The surface covered by this binder runs from a helical stretch, with hydrophobic side chains beside a row of glutamates, across to a tryptophan-bearing patch and its neighboring loops. It belongs to an M67 family metallopeptidase from a Chloroflexota bacterium, possibly one domain of the full protein.

Target sequence: MTFTVPGPVMDEINGHGEKSYPEEGAGLILGLSEGEHREARQVLPMPNHFDSHKRGRRYRLDPQEILQAEERAEQLGLEVIGVFHSHPDHPSAPSQTDLDWAVPWYVYLITSIEKGAASETRAWRMLEDHSRMVEEILEIKDGDG

The starting design, a minibinder of 83 residues: MSRVIQRVTYGPDHGDPPGPYRNMILQLLQLAQAARSARQRRAVDRRADRLARHLGGLQGADVRVTLTRHDDDTTTITIEEIR

Here is the predicted structure of the unmutated complex.
Amino acid sequence: MTFTVPGPVMDEINGHGEKSYPEEGAGLILGLSEGEHREARQVLPMPNHFDSHKRGRRYRLDPQEILQAEERAEQLGLEVIGVFHSHPDHPSAPSQTDLDWAVPWYVYLITSIEKGAASETRAWRMLEDHSRMVEEILEIKDGDG
Amino acid sequence: MSRVIQRVTYGPDHGDPPGPYRNMILQLLQLAQAARSARQRRAVDRRADRLARHLGGLQGADVRVTLTRHDDDTTTITIEEIR
Repeated sequence: MTFTVPGPVMDEINGHGEKSYPEEGAGLILGLSEGEHREARQVLPMPNHFDSHKRGRRYRLDPQEILQAEERAEQLGLEVIGVFHSHPDHPSAPSQTDLDWAVPWYVYLITSIEKGAASETRAWRMLEDHSRMVEEILEIKDGDG
Repeated sequence: MSRVIQRVTYGPDHGDPPGPYRNMILQLLQLAQAARSARQRRAVDRRADRLARHLGGLQGADVRVTLTRHDDDTTTITIEEIR
């Protein structure tokens, strides 16, 4: 599985994560899927509705905002193909909460924000049988080429 | 003929659905509860169809996922194997 992200889109993801630090930043990825390949076209950074009474590190997106993102994607000829979120001062790998809530048809981009600066992004997908998440090949394309 | 695999009613006073796919079912039910327009309800229906295709692939069968919204602000999901 390969996931392609334009450089400007990756800059947006990194910027949102840095701006959200020391909290997790999150949003949705709009793009296209064809077989084993997905391509990001834009992202929708969103408020993280994480409730502090839950002590694990995670994010929560409001269902109404997800539906609005679906409408925007439709108007653009795109799909909601994934989620991005940041891990402040932690690795770019899925937490247990990420594992619990992942669905197989989304790609998950996780960006480590180390001391307020974006460090590394990795792409993840839940296996169809829900057994574990696996790392996907992330390709970042330079600008307008 | 069809066989009901799971039927769950969800709403403001209901707990999480049971079973091995509860997170996917809960996510869909939360979207169904949030939908406010015909366009949004169609988006929820497309996600229900995606869930049906996913479950059908896992089971090697045709699966149908139906969402029914009730006047008491609850939603029922019915998951059926089509024979």

All structures and outcomes here are computed predictions, not measurements. Each variant makes one or more swaps in the running best version of the binder and is compared with it.

## Variant 1: Q40→K

Q40, in the binder's second helix, hydrogen-bonds to the target's Q64 and E71 and rests against L67 and E71. If Q40→K were made, binding would probably be severely compromised.

Lysine keeps the packing and the bond to Q64, but not the bond to E71. A nearby glutamate evidently does not guarantee a salt bridge, and the site may suit a neutral amide better.

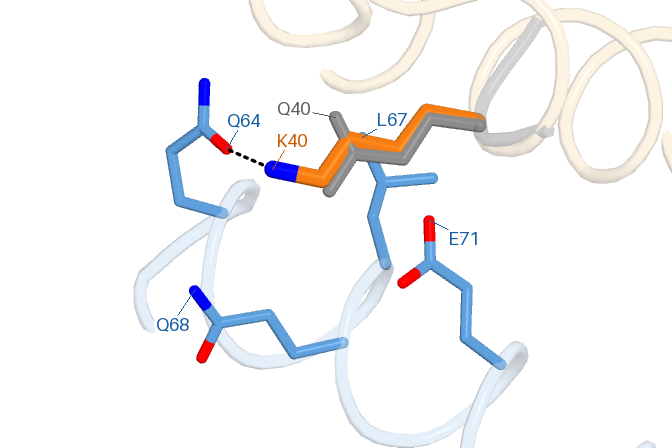
Q40→K by the target's Q64, L67, Q68 and E71, with the old side chain gray, the new one orange and target residues blue. Throughout, dashed lines are the polar contacts of just the one model drawn; the text follows the consensus of the predictions, so the two can differ.

## Variant 2: N23→L

N23, in the binder's first helix, hydrogen-bonds to the backbone of the target's D100 and lies against W101. The N23→L variant is predicted to bind about as strongly as the running best.

Leucine packs against both residues, which plausibly offsets the lost hydrogen bond. The swap is not kept.

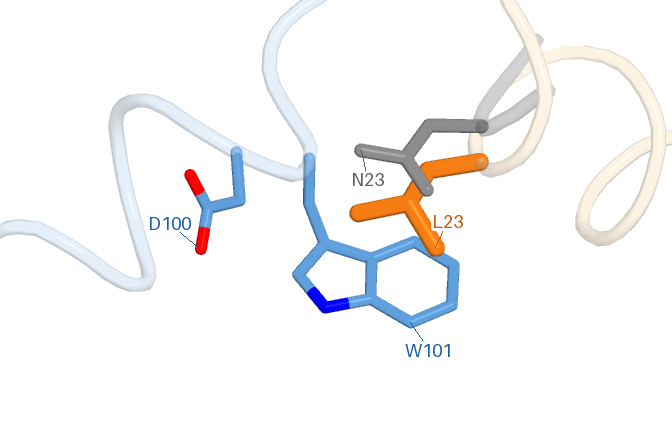
N23→L beside the target's D100 and W101.

## Variant 3: A35→G

A35, in the loop between the binder's helices, only grazes the target's L67. Predicted binding with A35→G holds.

Glycine is just as distant, so the methyl group probably contributes little. The binder's Q40 also loses its bond to E71 here without evident cost, which makes that bond a poor explanation for variant 1. Alanine stays.

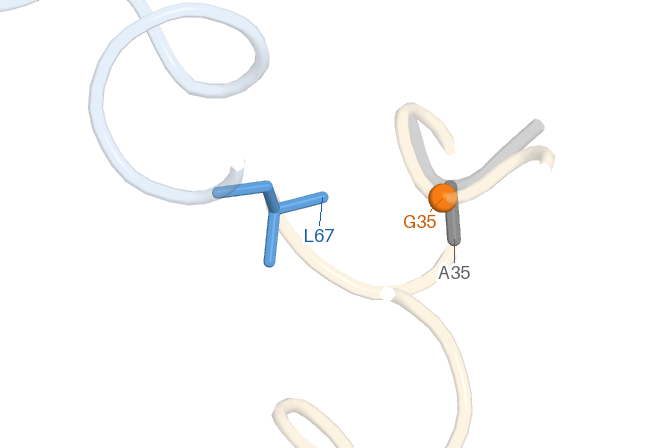
A35→G near the target's L67.

## Variant 4: Q40→L and H54→R

Q40 meets the target's Q64, L67 and E71. Farther along the second helix, H54 sits against the target's P104, W105 and E128, and hydrogen-bonds to E128. Together, these swaps are likely a major setback.

L40 retains only the contact with L67. R54 forms a salt bridge with E128 but approaches the target's R38, a like charge. Either the lost polar bonds or the repulsion could be responsible.

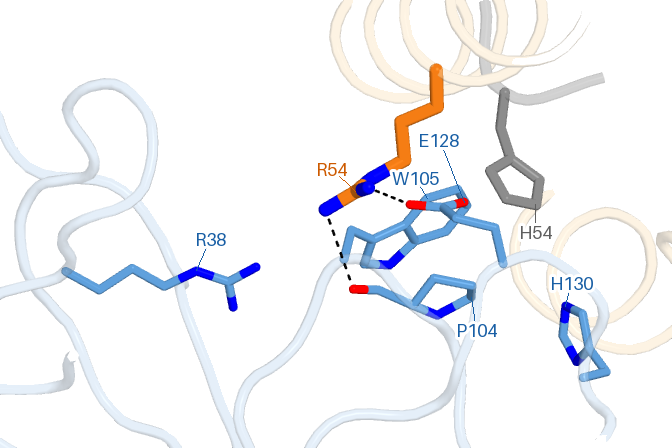
H54→R among the target's R38, P104, W105, E128 and H130.

## Variant 5: L26→S and R50→M

The binder's L26, in the first helix, leans on the target's W101, and R50, in the second, on W105. The computed effect of these swaps on binding is negative.

Methionine still meets W105, whereas serine scarcely reaches W101. Uncovering that ring is a plausible cost, though so is losing arginine's charge beside an aromatic side chain.

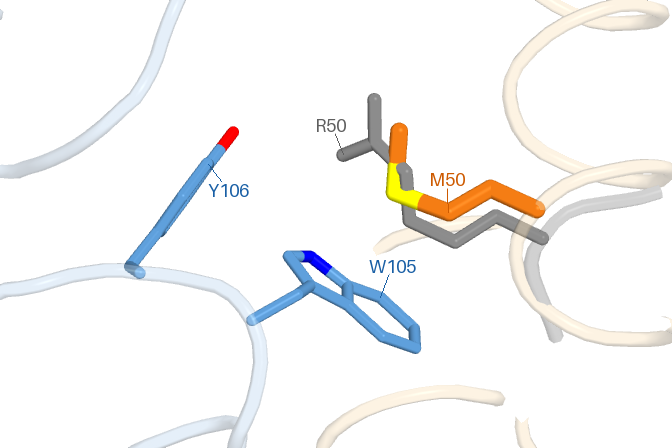
R50→M beside the target's W105 and Y106.

## Variant 6: G57→R

G57, in the binder's second helix, makes no lasting contact with the target. If G57→R were made, binding would probably be improved.

Arginine reaches the target's E128 and forms a salt bridge, while the binder's H54 gains a hydrogen bond to H130. The likely benefit is a new charge pair that sacrifices no side chain, and arginine also favors a helix more than glycine does. This becomes the running best.

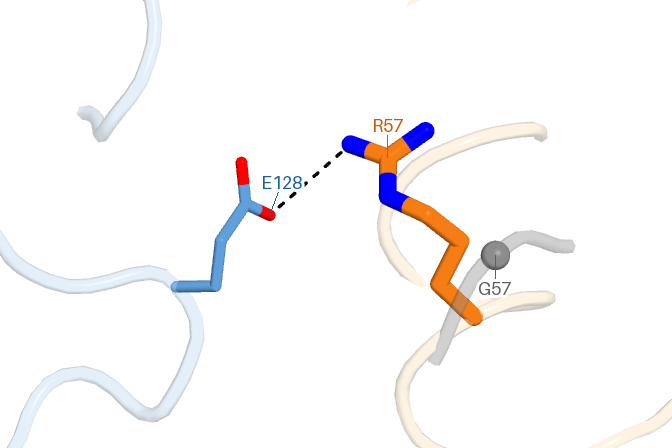
G57→R near the target's E128.

## Variant 7: V44→L and L58→F

In the binder's second helix, V44 brushes the target's L67, and L58 brushes E128 and D129. This variant is expected to bind far less strongly than the running best.

L44 still hardly meets L67, and F58 settles against D129. An aromatic ring is a poor partner for a carboxylate, but the contacts do not explain so large a drop.

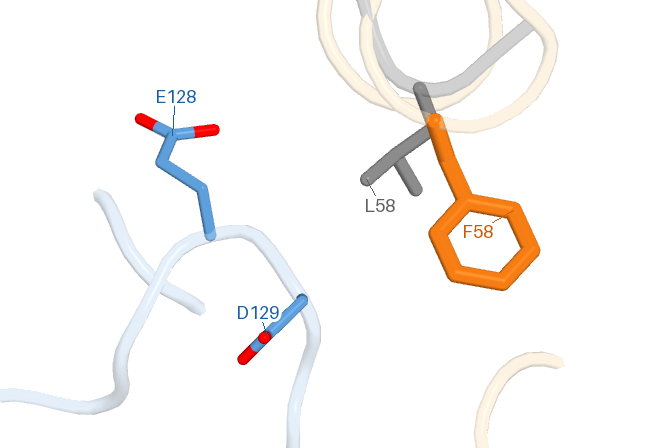
L58→F by the target's E128 and D129.

## Variant 8: N23→Y

The binder's N23 still bonds to the backbone of the target's D100 and touches W101. Modelled binding with N23→Y is essentially unchanged.

Like leucine, tyrosine exchanges the hydrogen bond for packing on both residues, apparently an even trade. Asparagine stays in the running best.

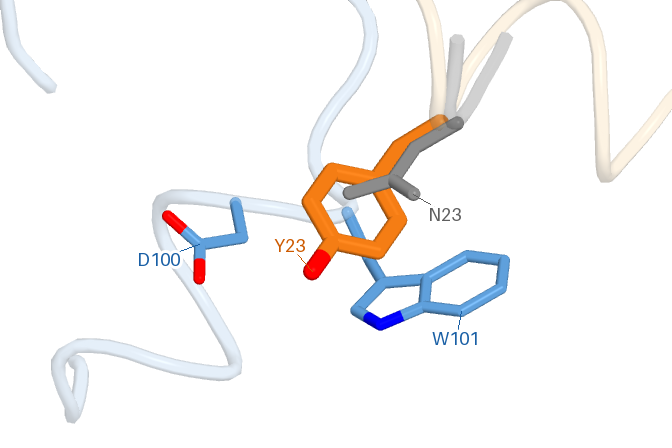
N23→Y beside the target's D100 and W101.

## Variant 9: Q40→L, R46→H and L58→M

In the running best, Q40 hydrogen-bonds to the target's Q64 and packs against L67 and E71. On the same helix, R46 now only skims the target's E74, and L58 skims E128 and D129. The combination is likely a large setback.

L40 again keeps only L67, H46 has no stable partner, and M58 lies against E128 and D129. Earlier variants cast suspicion on position 40, but the swaps cannot be separated here.

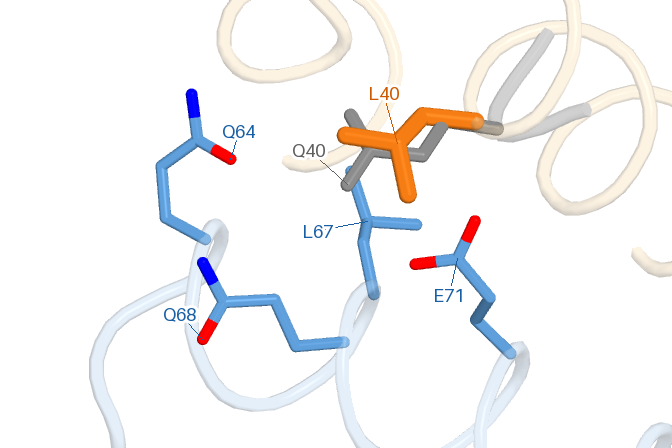
Q40→L among the target's Q64, L67, Q68 and E71.

## Variant 10: N23→K and Q27→I

The binder's N23 and Q27, a helical turn apart, both touch the target's W101, and they hydrogen-bond to the backbone of D100 and W101 respectively. The predicted effect of these swaps on binding is negative.

Both new side chains still pack, but neither makes the backbone bond. Since position 23 has given up its bond harmlessly before, Q27 is the likelier loss, although lysine is untested alone.

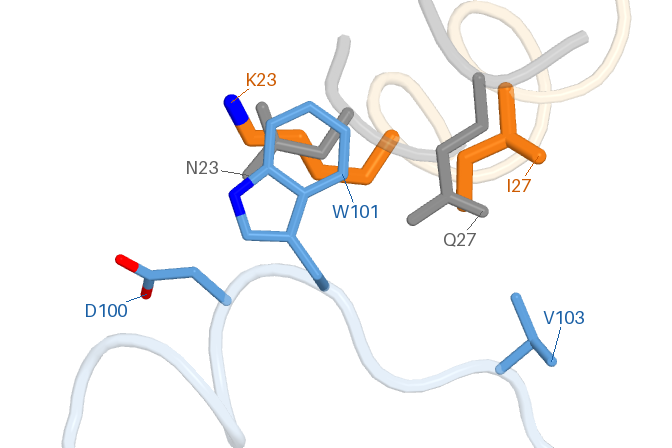
N23→K and Q27→I by the target's D100, W101 and V103.

## Variant 11: M24→N

M24, in the binder's first helix, nestles against the target's V103 and H130. If M24→N were made, binding would probably be compromised.

Asparagine hydrogen-bonds to H130 but loses the packing, and the binder's H54 loses its own bond to H130. A short polar side chain seems unable to replace methionine's nonpolar contact.

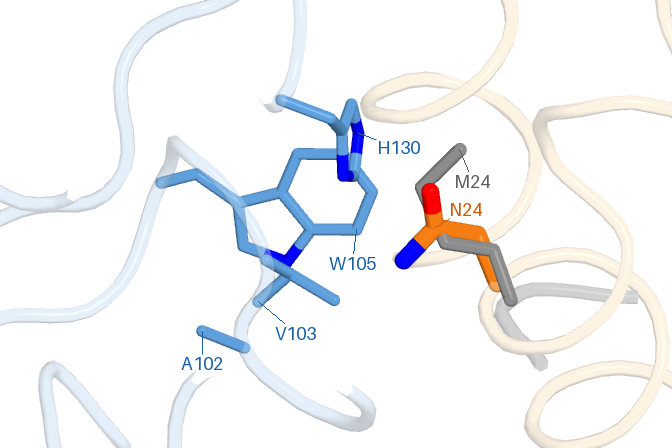
M24→N among the target's A102, V103, W105 and H130.

## Variant 12: Q27→R, R46→Q and R57→L

The binder's Q27 packs on the target's W101 and bonds to its backbone, R46 grazes E74, and R57 pairs with E128. This variant is predicted to bind much less strongly than the running best.

R27 preserves both interactions with W101, but neither Q46 nor L57 holds a target contact. The lost salt bridge probably contributes, as may the loss of the binder's R50 packing on W105.

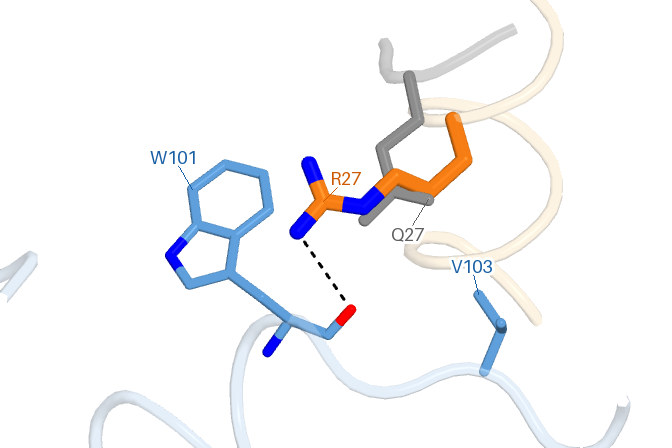
Q27→R beside the target's W101 and V103.

## Variant 13: Q40→R and R57→K

The binder's Q40 sits among the target's Q64, L67 and E71, and R57 forms its salt bridge with E128. Predicted binding with these swaps worsens sharply.

R40 keeps glutamine's contacts and adds a salt bridge to E71, while K57 fails to hold E128. Lysine may lack the reach needed there, and position 40 may again disfavor a long cation. An added salt bridge need not mean a better design.

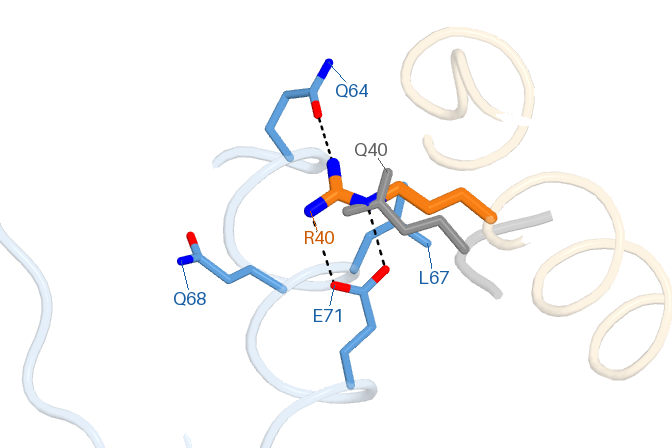
Q40→R among the target's Q64, L67, Q68 and E71.

## Variant 14: M24→L and Q40→K

The binder's M24 lies against the target's V103 and H130, and Q40 against L67 and E71, with a hydrogen bond to Q64. This pair of swaps is likely a setback.

Both replacements keep the same partners, so the contacts reveal little. Q40→K is unfavorable alone in variant 1 and is the natural suspect, leaving leucine at 24 unresolved.

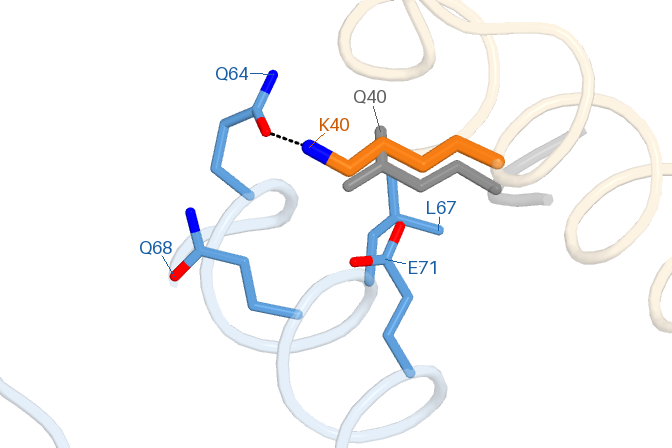
Q40→K by the target's Q64, L67, Q68 and E71.

## Variant 15: Q30→E and R47→H

Q30, in the binder's first helix, barely reaches the target's P63. R47, in the second, forms a salt bridge with the target's E70 and a hydrogen bond to Y106. The computed effect of these swaps on binding is positive.

E30 packs against P63, and H47 hydrogen-bonds to E70, while the binder's R46 takes over the salt bridge with E70. That glutamate thus stays well partnered as the contact with P63 grows, which may explain the gain. Neither swap is tested alone, and both enter the running best.

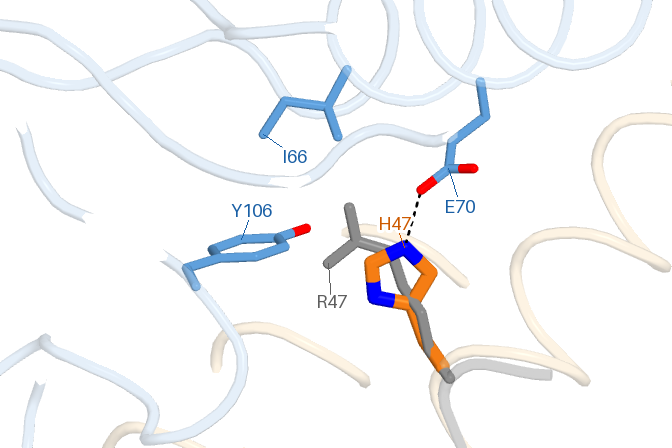
R47→H among the target's I66, E70 and Y106.

## Variant 16: V44→D

The binder's V44 makes only glancing contact with the target's L67. If V44→D were made, binding would probably be badly compromised.

Aspartate is no closer to L67, and the binder's R50 gains a salt bridge with E70, so the contacts do not account for the result. A carboxylate may be costly near a leucine and an acidic helix, and aspartate is also a poor helix former.

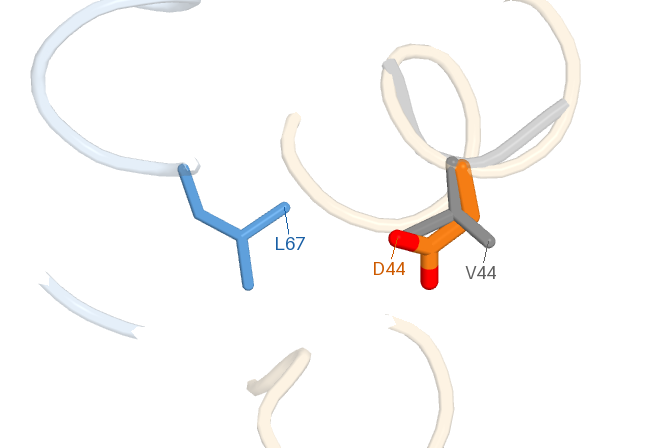
V44→D near the target's L67.

## Variant 17: N23→Y, A43→I and T68→V

The binder's N23 meets the target's D100 and W101, and A43, in the second helix, touches E70. T68, on the binder's second strand, has no lasting target contact. This variant is predicted to bind more strongly than the running best.

I43 spreads across the target's L67, E70, E71 and E74, and the binder's R46 forms a salt bridge with E74. Y23 packs as in variant 8, and V68 stays off the interface. Isoleucine filling space between the helices is the most plausible cause, though no variant isolates it. All three swaps are kept.

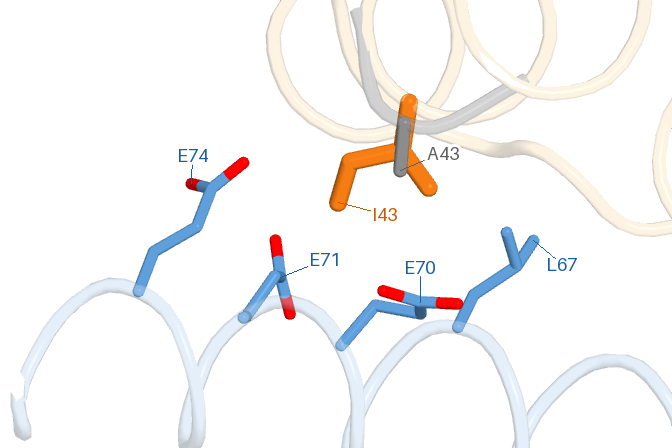
A43→I against the target's L67, E70, E71 and E74.

## The resulting design

Variant 17 is the best overall, carrying N23→Y, Q30→E, A43→I, R47→H, G57→R and T68→V. It is predicted to bind far better than the starting design, with a confidently modelled interface.

Final sequence: MSRVIQRVTYGPDHGDPPGPYRYMILQLLELAQAARSARQRRIVDRHADRLARHLGRLQGADVRVTLVRHDDDTTTITIEEIR

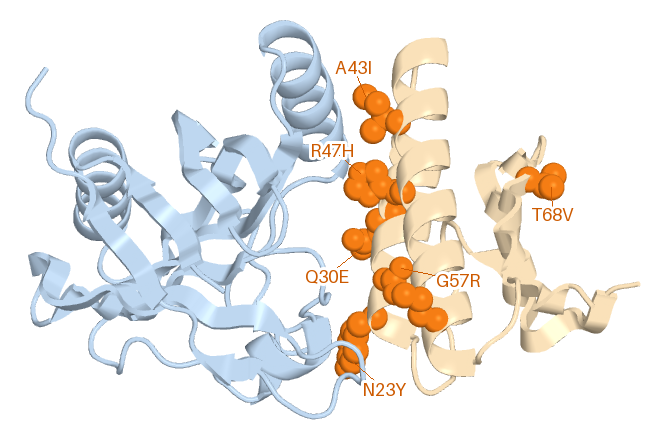
The whole final complex, with the target pale blue, the binder pale orange and side chains that differ from the start as orange spheres.

Along the target's helix, the predictions favor nonpolar packing bordered by polar partners. The binder's L31 covers P63, I66 and L67, I43 fills in beside it, and R39, R46 and H47 meet the glutamates. Glutamine is preferred at binder position 40, where every variant with a replacement fares worse. In the final model, the binder's E30 also pairs with the target's R55 and R60, and Y10 and D16 engage R55, though these contacts are not tested individually.

Around the target's W101 and V103, the predictions favor nonpolar bulk at binder position 24 and, less certainly, leucine at 26 and a hydrogen-bonding glutamine at 27. Position 23 accepts asparagine, leucine or tyrosine. Toward the target's W105 and E128, the binder's R50 and H54 provide packing, and arginine at 57 supplies a salt bridge that lysine and leucine do not.

The predictions argue against lysine at binder position 40, aspartate at 44 and asparagine at 24. They also advise caution with arginine or leucine at 40, and with a positive charge at 54, close to the target's R38.